# Mutating a minibinder against monkeypox virus OPG091

The target is protein OPG091 from monkeypox virus: MDPVNFIKTYAPRGSIIFINYAMSLTSHLNPSIEKHVGIYYGTLLSEHLVVESTYRKGVRIVPLDRFFEGYLSAKVYMLENIQVMKIAADMSLTLLGIPYGFGHDRMYCFKLVAECYKNAGIDTSSKRILGKDIFLSQNFTDDNRWIKIYDSNNLTFWQIDYLKG

The starting design is a 77-residue minibinder: SLDRKNMTPEQRRAHIIEIIAVAAKLDAASKADRPAVRKELSDRIEESIKILKAHDDPQAKRQLEVVLQIKEFLENQ

Predicted complex (target, then binder):
Amino acid sequence: MDPVNFIKTYAPRGSIIFINYAMSLTSHLNPSIEKHVGIYYGTLLSEHLVVESTYRKGVRIVPLDRFFEGYLSAKVYMLENIQVMKIAADMSLTLLGIPYGFGHDRMYCFKLVAECYKNAGIDTSSKRILGKDIFLSQNFTDDNRWIKIYDSNNLTFWQIDYLKG
Amino acid sequence: SLDRKNMTPEQRRAHIIEIIAVAAKLDAASKADRPAVRKELSDRIEESIKILKAHDDPQAKRQLEVVLQIKEFLENQ
């Protein structure tokens, strides 16, 4: 099952979506894989929407298909507490338009998710790098509160019991 | 309307949040209520476009893109 159809069918509002994609680079001199995350807002006006922060657009809301353009791999995580997740999804709207960056009044992709969940009562650990608290993908994926419900690298992987309940 | 050009990014986001709330209301509306809710949504979208176009900061441009995206979703209904 591709990740877009999985999310439309099974992912609760507030699920966090980690993607890797090849950098849309102008050259192949130093190819790299860019790690990115978004928060699944849910359905609005028949559109399945994700809130994300990107370098060019800052904090924005986009169709799920747009979020997945050019992806190489995807993982989807959720919490047991669906109500916390719904609150975090709603809180993402309060950040719309904030510019991308690592400064105090800026919002890079992992910080966006950490802020949404902090406002819903979930504190995310961070790493102290050069005197700054930095959120990385591992701060979510290594936290046992986060349950992986989809992995594009393991098409037989699923933990659908959380989605039924 | 005279205060359109003197709104903070936070005040402008509040207008966007209201647009999204009315859009969600439209998704849940009965057949009888849909025309009135759709009109309210359209009116709020157009008001927010006027507000955002009255600001020249980069964040207003990003917020305008959000509102225009929601307008497009509505038009595709």
């Amino acid at each position: 099952m591709d990740p877009v159809n999985f999310i439309k069918t099974y992912a609760p509002r507030g699920s966090i979506i980690f993607i890797n994609y090849a950098m849309s680079l102008t050259s192949h001199l130093n190819p790299s894989i860019e790690k990115h995350v978004g928060i699944y807002y849910g359905t609005l006006l028949s559109e399945h929407l994700v809130v994300e922060s990107t370098y060019r657009k800052g904090v924005r809301i986009v169709p799920l298909d747009r979020f997945f353009e050019g992806y190489l791999s995807a993982k989807v995580y959720m919490l047991e507490n669906i109500q916390v997740m719904k609150i975090a999804a709603d809180m993402s709207l309060t950040l719309l338009g904030i510019p991308y960056g690592f400064g105090h009044d800026r919002m890079y992709c992992f910080k966006l998710v950490a802020e949404c969940y902090k406002n819903a009562g979930i504190d995310t650990s961070s790493k102290r790098i050069l005197g700054k608290d930095i959120f990385l993908s591992q701060n979510f994926t290594d936290d046992n509160r986060w349950i992986k419900i989809y992995d594009s690298n393991n098409l037989t992987f699923w933990q659908i019991d959380y989605l039924k309940g | 309307s005279l205060d359109r050009k003197n709104m903070t990014p936070e005040q402008r986001r509040a207008h966007i949040i209201e647009i999204i709330a009315v859009a969600a209301k439209l998704d849940a509306a009965s057949k009888a209520d849909r025309p009135a809710v759709r009109k309210e949504l359209s009116d709020r979208i157009e008001e927010s476009i006027k507000i955002l176009k009255a600001h020249d900061d980069p964040q207003a441009k990003r917020q305008l893109e959000v509102v225009l995206q929601i307008k497009e979703f509505l038009e595709n209904q």

All structures and binding effects here come from computation, not measurement.

## Step 1: N76R

We look first at N76R, which is predicted to enhance binding greatly. Asn76, on the binder's third helix, has no steady partner, whereas the longer, positive arginine forms a salt bridge with target Glu47. Binder Val66 also gains contact with target Ile61 and Leu96, so the benefit may extend beyond the charge pair. The mutation is carried forward.

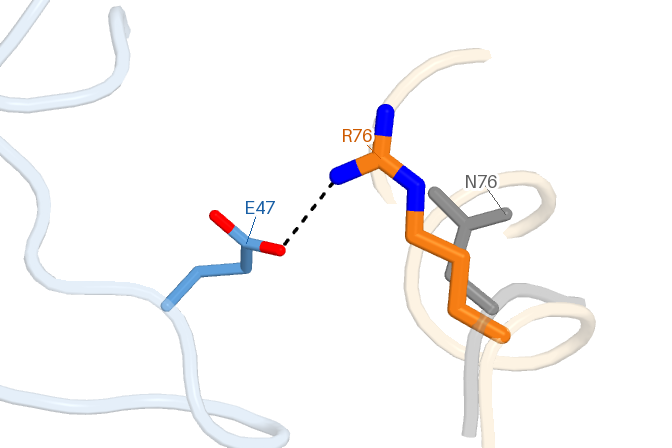
N76R beside target Glu47, with the old side chain gray, the new one orange and the target residue blue. These views use one predicted model apiece and draw its polar contacts as dashes; the text goes by what most predictions agree on, which may be fewer bonds.

## Step 2: R13Y/D27V/E65N

For R13Y/D27V/E65N, the computed call is strongly unfavorable. The binder can no longer be placed reliably. Beforehand, its first helix hydrogen-bonds to the target backbone, Arg13 to Thr94 and Leu96 and Asp27 to Leu45, while binder Glu65 pairs with target Lys57. Removing these polar anchors together probably explains the loss.

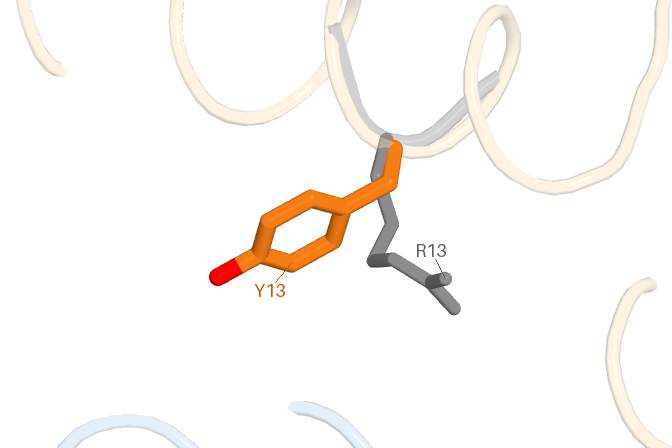
R13Y, with the old binder laid onto the new pose and no target residue near enough to draw.

## Step 3: I20W/F73N/L74Y

With I20W/F73N/L74Y, predicted affinity falls far below the best design so far. Again there is no trustworthy pose. Binder Ile20 had rested against target Leu44 and Leu93, and Phe73 against target Leu45, Glu47, Leu49 and Pro63, with binder Leu74 at the margin. Tryptophan may crowd this largely hydrophobic surface, while asparagine would cover it poorly.

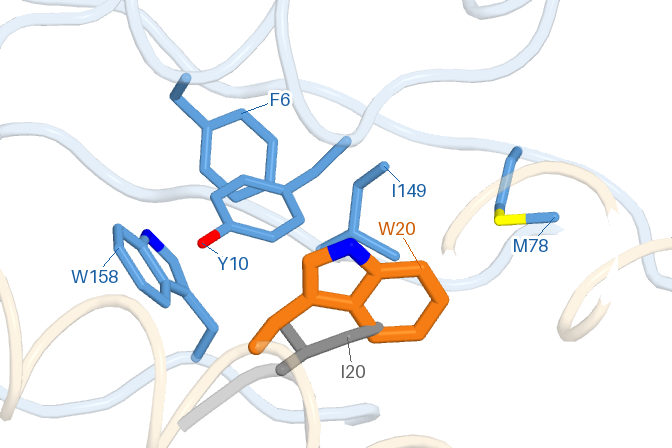
I20W, with the old binder laid onto the new pose, near target Phe6, Tyr10, Met78, Ile149 and Trp158.

## Step 4: Q69L/F73M/Q77L

Q69L/F73M/Q77L makes modelled binding slightly stronger. Binder Leu69 keeps target Ile61 and adds Pro63, while Met73 trades target Pro63 for Leu44. At the binder's tip, Leu77 stays against target Leu45 but loses glutamine's hydrogen bond to its backbone. Aliphatic side chains seem to suit this leucine-rich patch, and all three are kept.

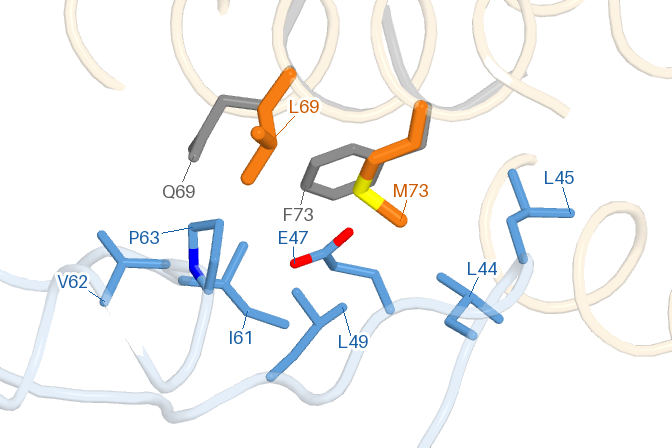
F73M and Q69L among target Leu44, Leu45, Leu49, Ile61 and Pro63.

## Step 5: I16V/L52T/V66I

As far as predicted binding goes, I16V/L52T/V66I is neutral. Binder residue 16 still only grazes target Leu96, and residue 52 has no steady partner. Like valine, binder Ile66 meets target Ile61 and Leu96, suggesting room for a slightly larger hydrophobe. The set is not kept.

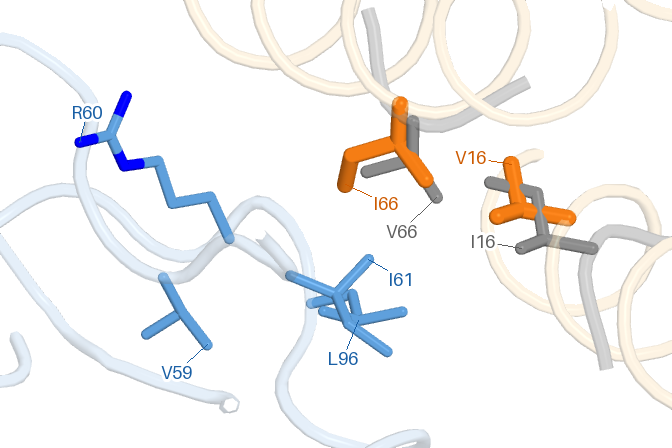
V66I and I16V with target Val59, Arg60, Ile61 and Leu96.

## Step 6: I20V/Q59F/R62M

Next is I20V/Q59F/R62M, and expected affinity worsens. The shorter binder Val20 loses target Tyr41, and Met62 lacks arginine's hydrogen bond to the target Lys57 backbone. Binder residue 59 shifts from target Gly97 to Ile98 and Pro99. Either loss could matter, but their effects cannot be separated.

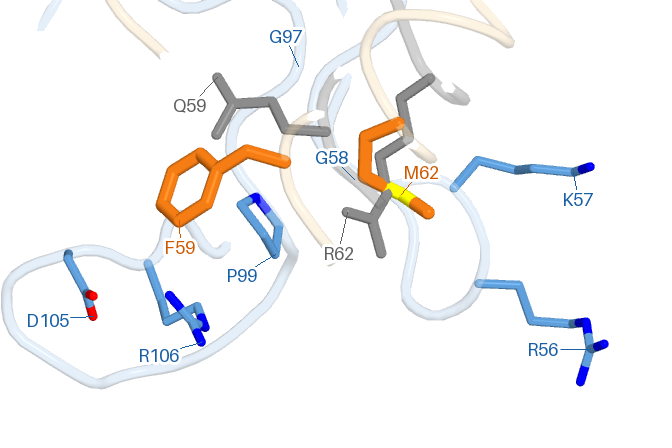
R62M and Q59F near target Arg56, Lys57, Gly97 and Pro99.

## Step 7: A23G/P58K/Q59R

Turning to A23G/P58K/Q59R, the prediction is reduced binding. Without alanine's methyl group, binder Gly23 scarcely reaches target Leu44 and Leu45, and residue 58 remains unengaged. Binder Arg59 gains a hydrogen bond to the target Gly97 backbone, but Arg13 loses target Leu95 and Leu96, which may outweigh it.

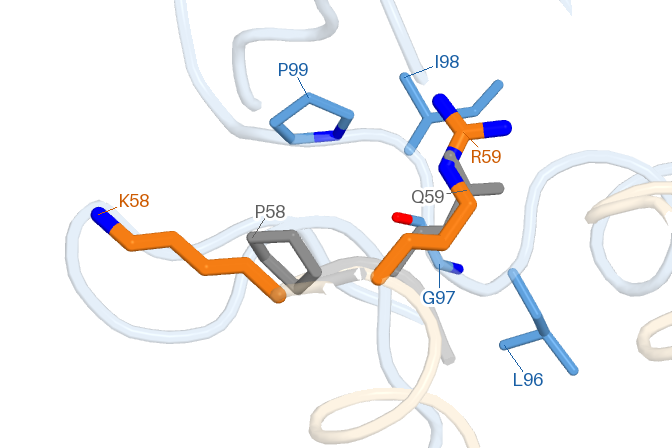
Q59R and P58K beside target Leu96, Gly97, Ile98 and Pro99.

## Step 8: V66K

Evaluated alone, V66K is predicted to be strongly unfavorable. Binder Val66, midway along the third helix, sits against target Ile61 and Leu96, and with lysine no dependable complex emerges. Since isoleucine is tolerated here, the likely cause is forcing a long, charged side chain into a hydrophobic site.

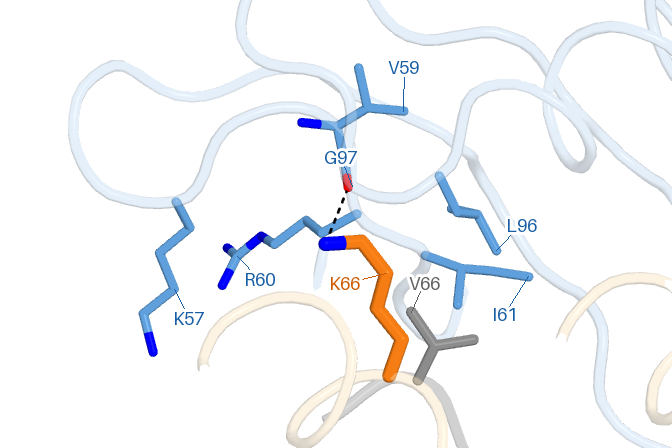
V66K with target Lys57, Val59, Arg60, Ile61, Leu96 and Gly97.

## Step 9: A23G/K50E/Q59M

The A23G/K50E/Q59M variant roughly matches the best design so far in computed affinity and is not kept. Binder Met59 touches target Gly97 as glutamine does, and residue 50 makes no steady contact. Binder Gly23 again withdraws from target Leu44 and Leu45, so that alone probably does not explain step 7.

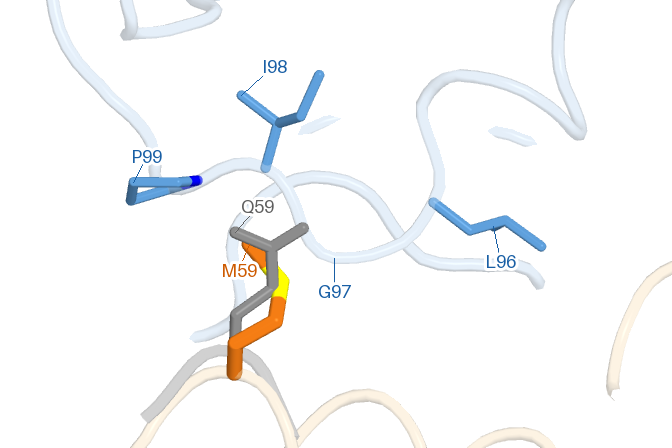
Q59M beside target Leu96, Gly97, Ile98 and Pro99.

## Step 10: L77D

L77D makes predicted binding weaker. The binder's terminal leucine lies against target Leu45, which aspartate hardly reaches. A short carboxylate is presumably a poor cover for that hydrophobic side chain.

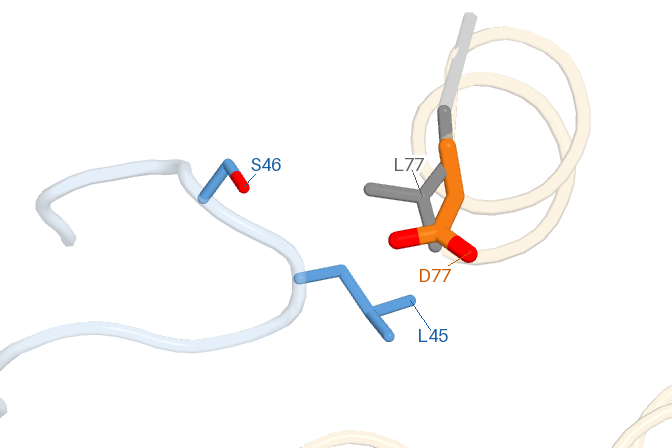
L77D next to target Leu45 and Ser46.

## Step 11: R62D/L74I/L77F

For modelled binding, R62D/L74I/L77F is highly detrimental. Binder Asp62 forms a salt bridge with target Lys57 but gives up the backbone hydrogen bond there, along with contacts to Gly97 and Pro99. Binder residues 74 and 77 meet target Leu45 much as before, while Arg13 loses target Thr94 and Leu95. The new charge pair apparently cannot repay these losses.

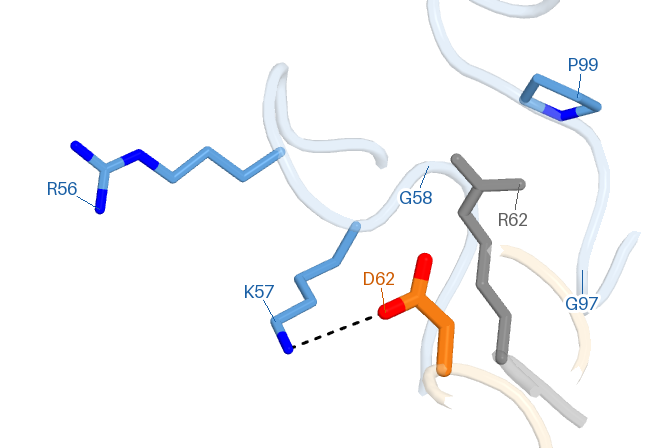
R62D with target Arg56, Lys57, Gly58, Gly97 and Pro99.

## Step 12: R76N

With the reversion R76N, predicted affinity is maintained. The salt bridge to target Glu47 disappears, so it seems dispensable here despite the large gain in step 1. The mutations from step 4 may compensate, but the contacts do not settle this. Binder Arg76 stays.

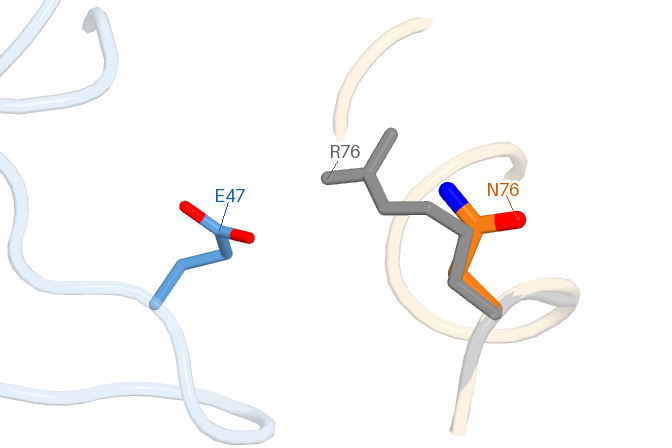
R76N beside target Glu47.

## Step 13: A32G/D56S/Q63D

Looking at A32G/D56S/Q63D, we see reduced binding in the prediction. Binder residues 32 and 56 have no steady target contact before or after, and residue 63 only skims the target loop around Gly97. Binder Arg13 loses target Thr94 and Leu95, but it also loosens in neutral step 9, so the cause remains unclear.

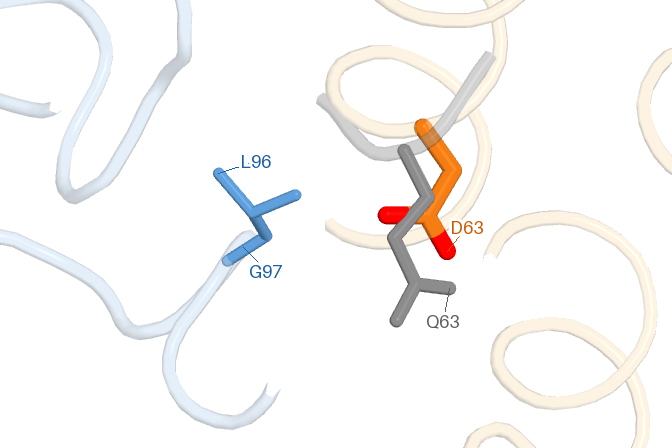
Q63D near target Leu96 and Gly97.

## Step 14: A23G/P58Q/R62N

The computed call on A23G/P58Q/R62N is favorable. Binder Asn62 loses target Pro99 but hydrogen-bonds to the backbones of both Lys57 and Gly97, where arginine bonded only to Lys57. Binder Gln63 gains a bond to the target Leu96 backbone, while Gly23 makes little contact and Gln58 no steady one. A compact amide bridging the two target segments is a plausible explanation, though no variant isolates it. All three mutations are carried forward.

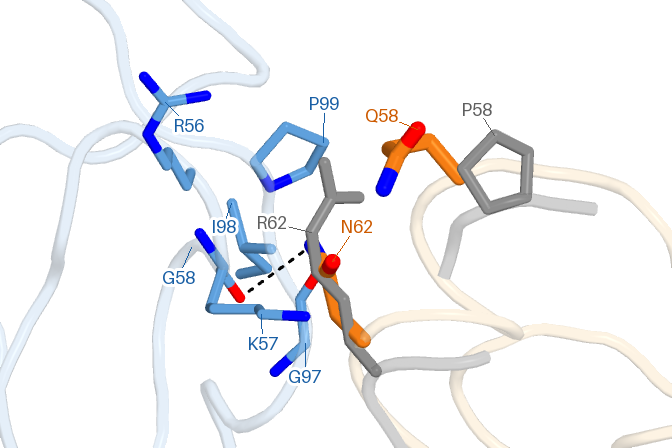
R62N and P58Q near target Lys57, Gly58, Gly97, Ile98 and Pro99.

## Step 15: M73V

M73V is about level with the best design so far in predicted affinity. Valine keeps target Leu45 and Glu47 but loses Leu44 and Leu49. Binder Leu69 and Leu74 pick up target Val62 and Leu45 respectively, perhaps compensating. Methionine is retained.

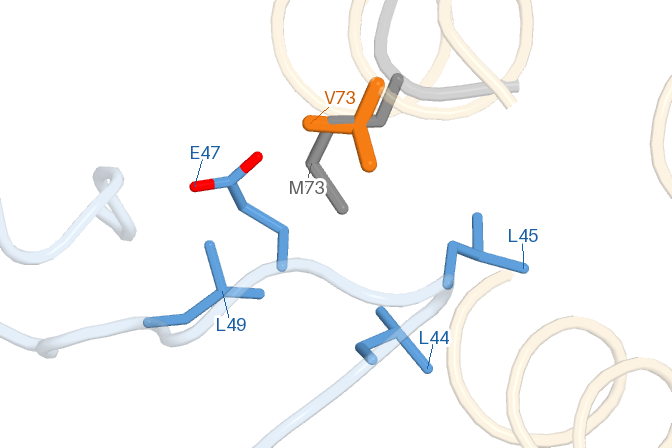
M73V with target Leu44, Leu45, Glu47 and Leu49.

## Step 16: D27V/Q59L/M73K

D27V/Q59L/M73K makes expected binding far weaker. The pose becomes too uncertain to read new contacts. Valine cannot reproduce binder Asp27's hydrogen bond to target Leu45, and lysine puts a charge where binder Met73 covered target leucines. Both are plausible causes, and the change at binder residue 59, previously against target Gly97 and Ile98, cannot be excluded.

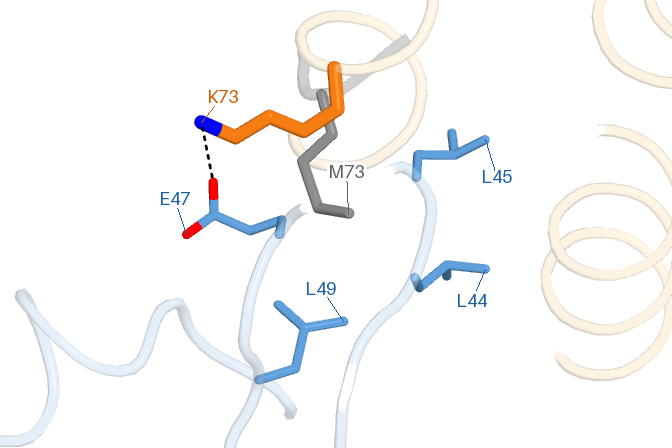
M73K with target Leu44, Leu45, Glu47 and Leu49.

## The best design and what the target wants

The best design overall comes from step 14 and carries A23G/P58Q/R62N/Q69L/F73M/N76R/Q77L. It is predicted to bind far better than the start, with a confidently modelled interface.

Its sequence is: SLDRKNMTPEQRRAHIIEIIAVGAKLDAASKADRPAVRKELSDRIEESIKILKAHDDQQAKNQLEVVLLIKEMLERL

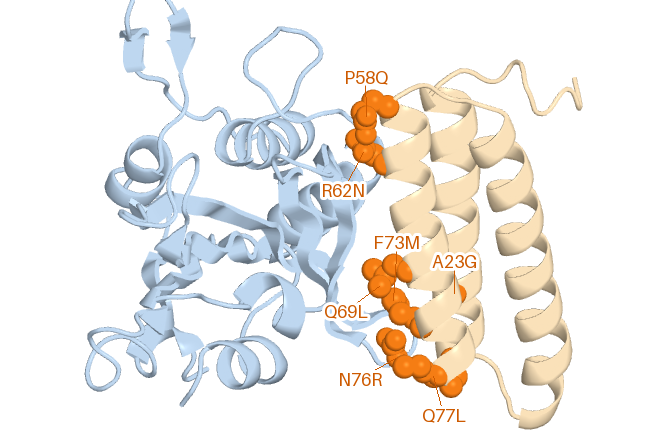
The final complex, with the target pale blue, the binder pale orange and side chains that differ from the start as orange spheres.

The predictions favor hydrophobic coverage of the target's nonpolar surface. On the binder's first helix, Ile17 and Ile20 cover target Leu93, with Ile20 also reaching Tyr41 and Leu44. Along the third helix and tip, binder Val66 meets target Leu96, Leu69 meets Ile61 and Pro63, and Met73 and Leu77 gather around target Leu45. Size has some latitude, since isoleucine at 66 and valine at 73 are tolerated.

Around this patch, they favor polar side chains that reach the target backbone: binder Arg13 to Thr94 and Leu96, Asp27 to Leu45, Asn62 to Lys57 and Gly97, and Gln63 to Leu96. These positions change only in combinations, so their individual weights are uncertain. Salt bridges from binder Glu65 to target Lys57 and from Arg76 to target Glu47 complete the rim, though Arg76's benefit depends on the background.

The clearest things to avoid are lysine at binder position 66 and aspartate at 77. With less certainty, the predictions also disfavor polar or charged residues at 73, a bulky ring at 20, and giving up backbone hydrogen bonds, even in exchange for a salt bridge.